Interviewer: The target is a DUF721 domain-containing protein from Pseudomonadota: MKKISDFIPDKVIKKKERIDTLNSLLKSNIENEVINKINVINFSESIITIECNDSSVASIIKFEREKYLQIFKDFGMYSIQDLNVKLKLPRQPE

The starting minibinder is: MSELEEEEFAKREIKFLKKQMDRLLREVKKDGKVSEEEYERAKRIVKRFEKLFRFLLENGMSSSLLDRAWDLFEEFADAFDEAADD

In silico complex, binder last:
Amino acid sequence: MKKISDFIPDKVIKKKERIDTLNSLLKSNIENEVINKINVINFSESIITIECNDSSVASIIKFEREKYLQIFKDFGMYSIQDLNVKLKLPRQPE
Amino acid sequence: MSELEEEEFAKREIKFLKKQMDRLLREVKKDGKVSEEEYERAKRIVKRFEKLFRFLLENGMSSSLLDRAWDLFEEFADAFDEAADD
């Protein structure tokens, strides 16, 4: 019998692995105050999507978009065109 | 589908998959080997994991949900493949 893990298409596995690699690159190249607030959640159509849980950090990333794009380009990702920042705050008490 | 509805759908799918894999693993453990029917059930569970992974990746869902789903799948695959190993 084949291992059941072999029935997941390589395309899905490789996308998950690529996202994990992108997160590792960020964690290696960005200060702790920022990195603890962000995660790469997708890379599709030349766009990297970053989830962020802090509105101040999200604003910083948006204003410094080229700096963050350059981090990925320095590691060989030359086809990246844009960075999408999704703000996901915890539910606010009121 | 709103982002909240998508998140709740993913949570329900993870819970459903946890139930299905635990039931199958208990049956396989009792039998001491994997039958053809149990193997086919495992493949259907894996297919449903694949659909969930595609849904989470395509909708840019929270990394925590993707990680939870992936961890659950690895737990299932490791346990089932160990039980099938003779």

All structures and binding effects here are inferred by computation rather than measured.

Is the binder's V46K mutant worth pursuing for binding?

Designer: No, it's predicted to bind far worse. V46, in helix 2, nestles against target I4, F7 and I8, and the mutant has no reliable bound pose. Burying a charge in that oily patch is probably too costly.

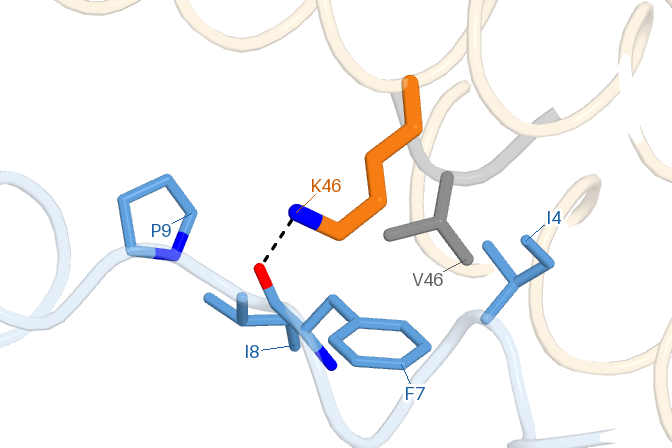
V46K with the old side chain gray, the new one orange, and target I4, F7, I8 and P9 blue. These views use one predicted model apiece and draw its polar contacts as dashes; only those that persist from model to model count as bonds in the text.

Interviewer: I'm deciding whether to order S62N. Does it bind better or worse than the running best?

Designer: Neither; the prediction is about the same. This loop serine only grazes target E51 and K88, and asparagine makes no lasting contact, so little seems at stake.

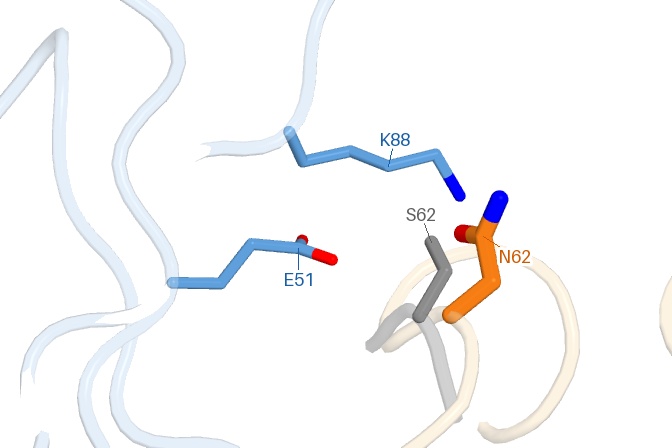
S62N beside target E51 and K88.

Interviewer: Does L57E+D67Q push affinity up or down?

Designer: Down, by prediction. L57 in helix 2 rests on target K15, while D67 in helix 3 forms a salt bridge with target K16 and lies near the like-charged target D20. The mutant's placement is uncertain, and this pair alone can't assign blame.

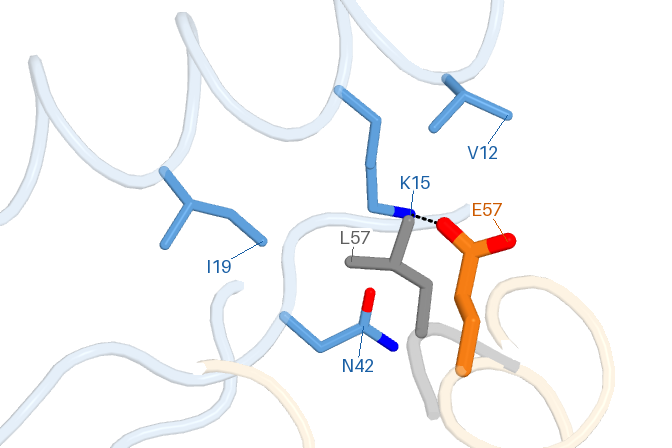
L57E near target V12, K15, I19 and N42.

Interviewer: Is D81G worth synthesizing for tighter binding?

Designer: No, it's expected to bind worse. D81, in helix 3, lies against target K3 and hydrogen-bonds to the backbone of target I4. Glycine has no side chain to accept that bond and keeps no stable contact.

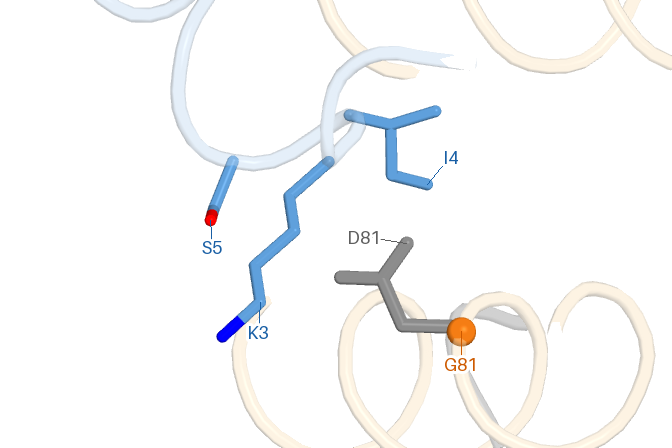
D81G beside target K3, I4 and S5.

Interviewer: Give a verdict on L57E alone: tighter, looser or the same?

Designer: Looser in the prediction, with no dependable pose, so it does harm even without D67Q. Glutamate might look like a natural partner for target K15, but leucine's packing, presumably along the lysine's hydrocarbon stem, seems more valuable.

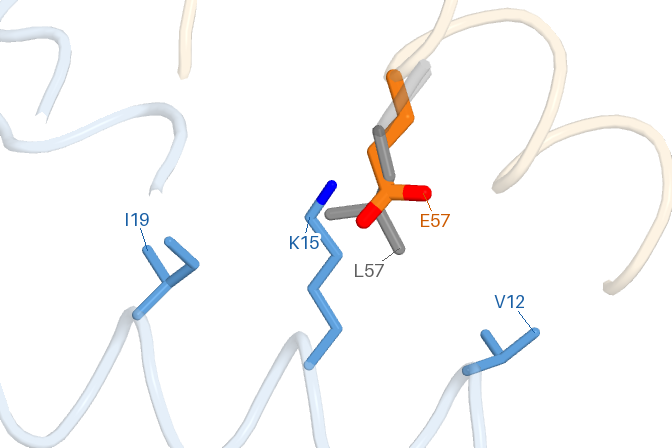
L57E with target V12, K15 and I19.

Interviewer: What consequence does E50M+F73H have for binding?

Designer: Predicted binding becomes far weaker. E50 in helix 2 touches target P9, and F73 in helix 3 covers target S5 and I8. A polar histidine may suit that isoleucine poorly, but the mutant has no clear pose and the changes can't be separated.

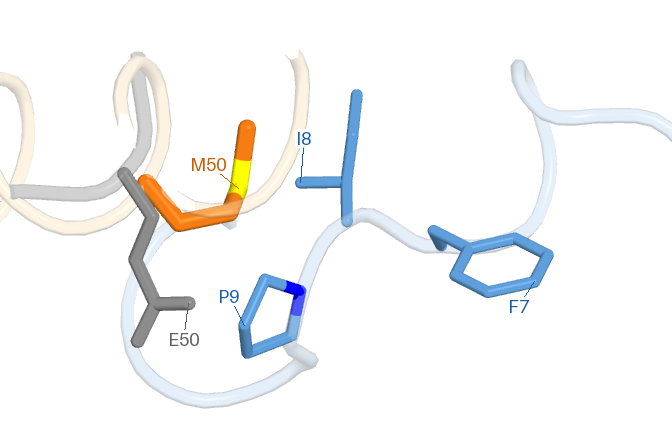
E50M near target F7, I8 and P9.

Interviewer: Is Y39L+W70V worth pursuing?

Designer: No, computed binding is far worse. Y39 in helix 2 lies against target M1 and I4 and hydrogen-bonds to the backbone of target K2. W70 in helix 3 spans target V12, I13 and K16. Losing both broad rings may explain why no convincing complex emerges, though their shares are unknown.

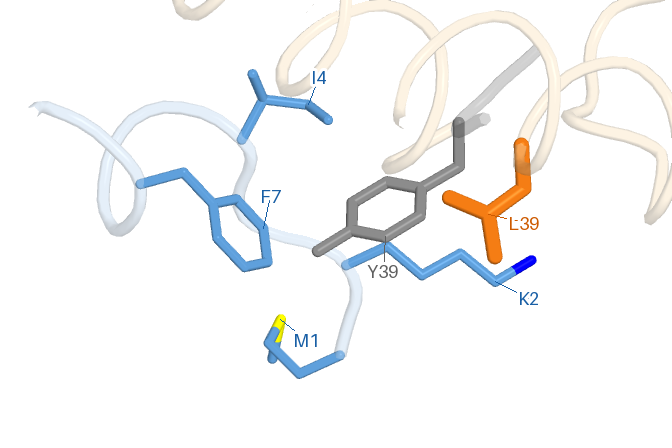
Y39L beside target M1, K2, I4 and F7.

Interviewer: If I order S63A+D81E, should I expect better or worse binding?

Designer: Neither; it's predicted to be about the same. Alanine retains serine's contact with target N39 from helix 3. Glutamate, like aspartate, touches target K3 and bonds to the backbone of target I4.

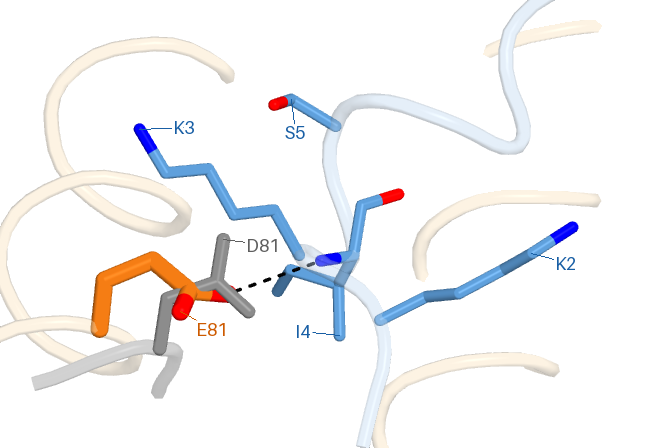
D81E with target K2, K3, I4 and S5.

Interviewer: In your opinion, does F73Y+F80R move affinity up or down?

Designer: Far down, as modelled. These helix 3 phenylalanines meet the target at S5 and I8, and at I4, respectively. The mutant can't be placed reliably. Adding a hydroxyl and a charge plausibly disrupts nonpolar packing, but either change could be responsible.

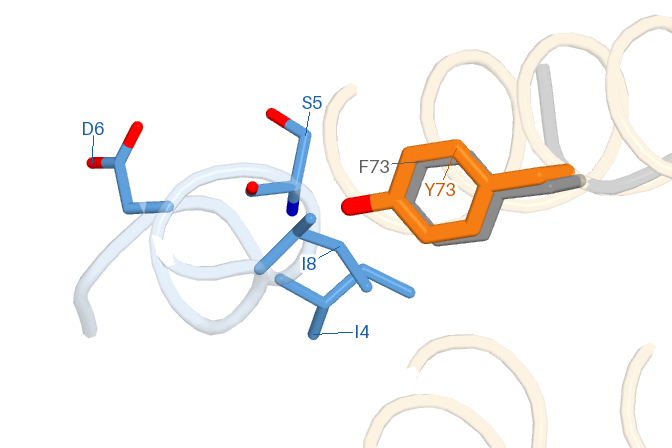
F73Y, laid onto the earlier design's pose, with target I4, S5, D6 and I8.

Interviewer: Is W70F worth making if I want tighter binding?

Designer: Probably not; predicted binding looks unchanged. The smaller ring keeps target K16 but gives up target V12 and I13. Tryptophan's full reach seems unnecessary, at least while an aromatic ring remains.

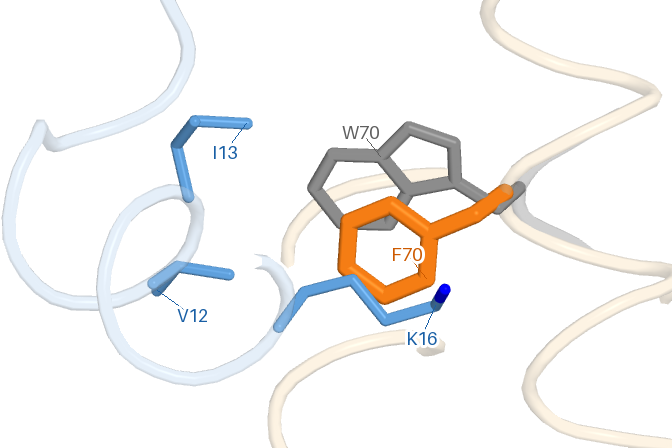
W70F beside target V12, I13 and K16.

Interviewer: Your verdict on D67Y+F76W: tighter, looser or the same?

Designer: The same, by prediction, so the starting design remains the running best. Y67 trades the salt bridge for packing against target K16 and a hydrogen bond to target N23. W76, in helix 3, touches target I4 as phenylalanine does. Gains and losses, including some elsewhere, may cancel.

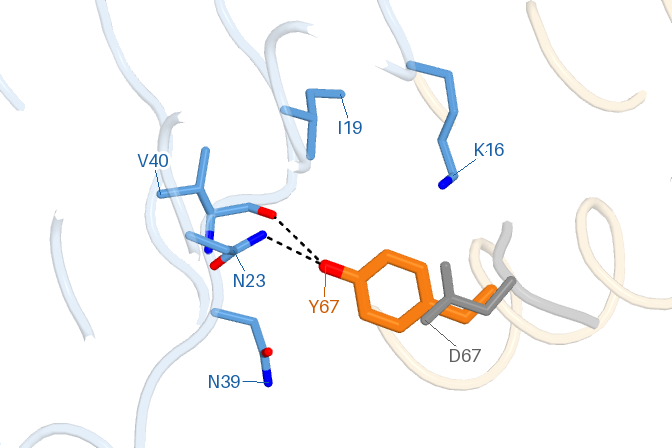
D67Y among target K16, I19, N23, N39 and V40.

Interviewer: What does D67N+F73M do to binding?

Designer: Predicted binding becomes far stronger, making this the running best. N67 loses the salt bridge and merely brushes target K16, but being neutral may relieve repulsion from target D20. Flexible, nonpolar M73 keeps target I8 and releases S5. Elsewhere, binder E50 gains target V12 and binder F53 gains target K16, while binder V46 and F53 leave target I8. Neither change can take sole credit.

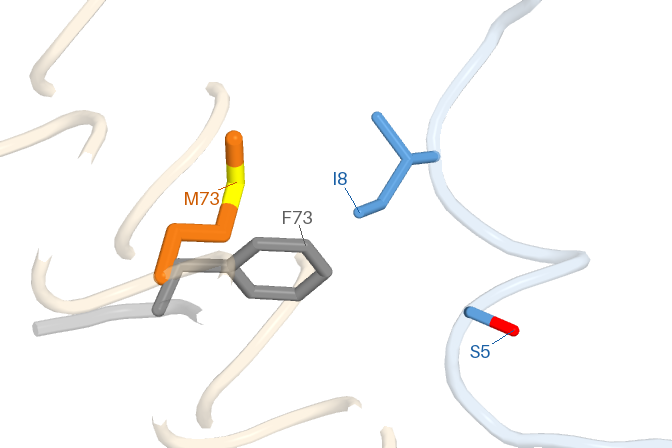
F73M beside target S5 and I8.

Interviewer: On that background, is Y39L worth pursuing?

Designer: No, it's predicted to bind worse. Tyrosine here covers target M1, K2 and I4 and bonds to the K2 backbone, whereas leucine only skims I4. Binder D81 also loses hydrogen bonds it now makes to target S5. Tyrosine probably helps hold this end of the target in place.

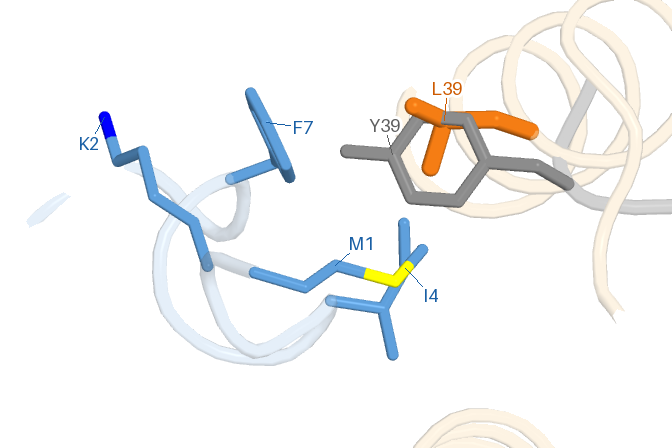
Y39L with target M1, K2, I4 and F7.

Interviewer: I'm considering ordering D81E. Is it better or worse than the running best?

Designer: Worse; predicted binding drops sharply. D81 now bonds to the backbone of target I4 and S5 and to the S5 side chain. Glutamate keeps the I4 bond but loses those to S5, perhaps because it's too long. The starting design lacks those S5 bonds, which may explain why D81E is tolerated there alongside S63A.

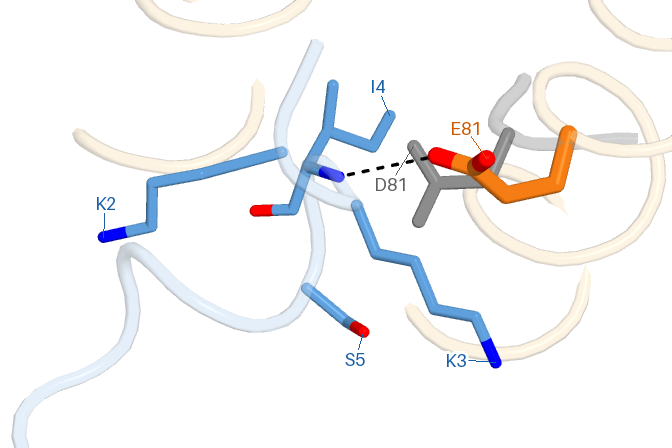
D81E beside target K2, K3, I4 and S5.

Interviewer: Does L66V push affinity up or down?

Designer: Down, in the prediction. In the running best, L66 in helix 3 reaches I41 on a target strand. Valine holds no steady contact, so being nonpolar seems insufficient without the length.

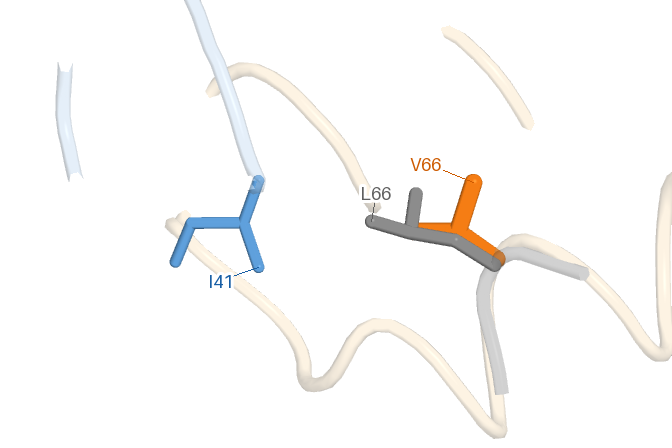
L66V near target I41.

Interviewer: Is E50V worth synthesizing for tighter binding?

Designer: Yes, likely so. It's predicted to bind better and becomes the running best. Glutamate lies against target P9 and V12, whereas valine meets target I8 and P9. A compact hydrocarbon probably suits that nonpolar surface better than a carboxylate, which prefers water.

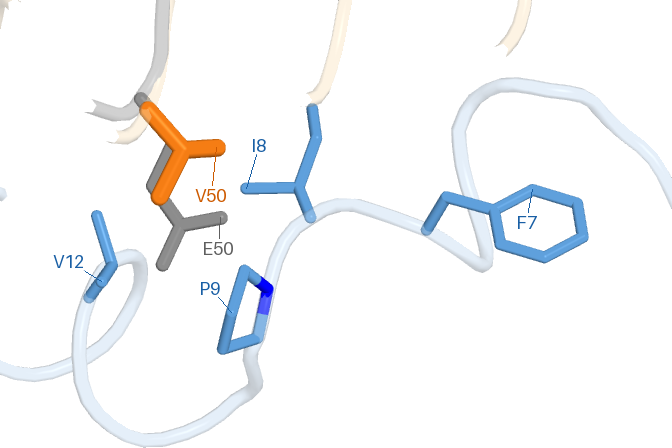
E50V with target F7, I8, P9 and V12.

Interviewer: What consequence does the binder's K15R have?

Designer: Essentially none for predicted binding, so it isn't kept. Neither lysine nor arginine at this helix 1 position stays in touch with the target.

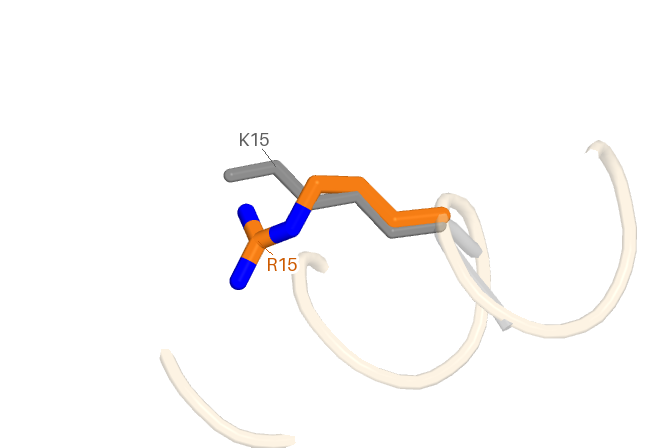
K15R on the binder, with no target residue close enough to draw.

Interviewer: Which design comes out best overall?

Designer: The one carrying E50V+D67N+F73M, with a confidently modelled interface and far better predicted binding than the start: MSELEEEEFAKREIKFLKKQMDRLLREVKKDGKVSEEEYERAKRIVKRFVKLFRFLLENGMSSSLLNRAWDLMEEFADAFDEAADD

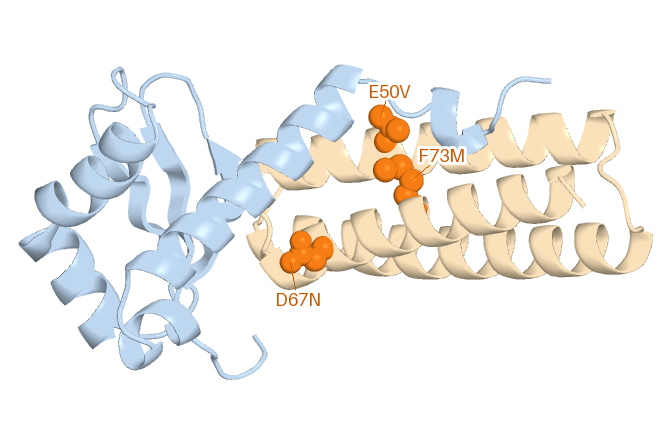
The final complex, with the target pale blue, the binder pale orange, and E50V, D67N and F73M as orange spheres.

Interviewer: What does this target want from a binder?

Designer: The predictions favor nonpolar cover for target I4, F7, I8 and P9, supplied by binder V46, V50, M73 and F80. Methionine at 73 and neutral asparagine at 67 are supported only as a pair. The target's exposed N-terminal backbone appears to want precise hydrogen bonds from binder Y39 and D81. Farther along the target, the predictions favor binder leucines at 57 and 66, while position 70 accepts tryptophan or phenylalanine in the starting design.

They argue against lysine at binder position 46, glutamate at 57, and smaller side chains at 39, 66 or 81. More polar residues at 73 and 80 are suspect too, though seen only in paired changes. Once D81 engages target S5, even glutamate is a poor predicted substitute.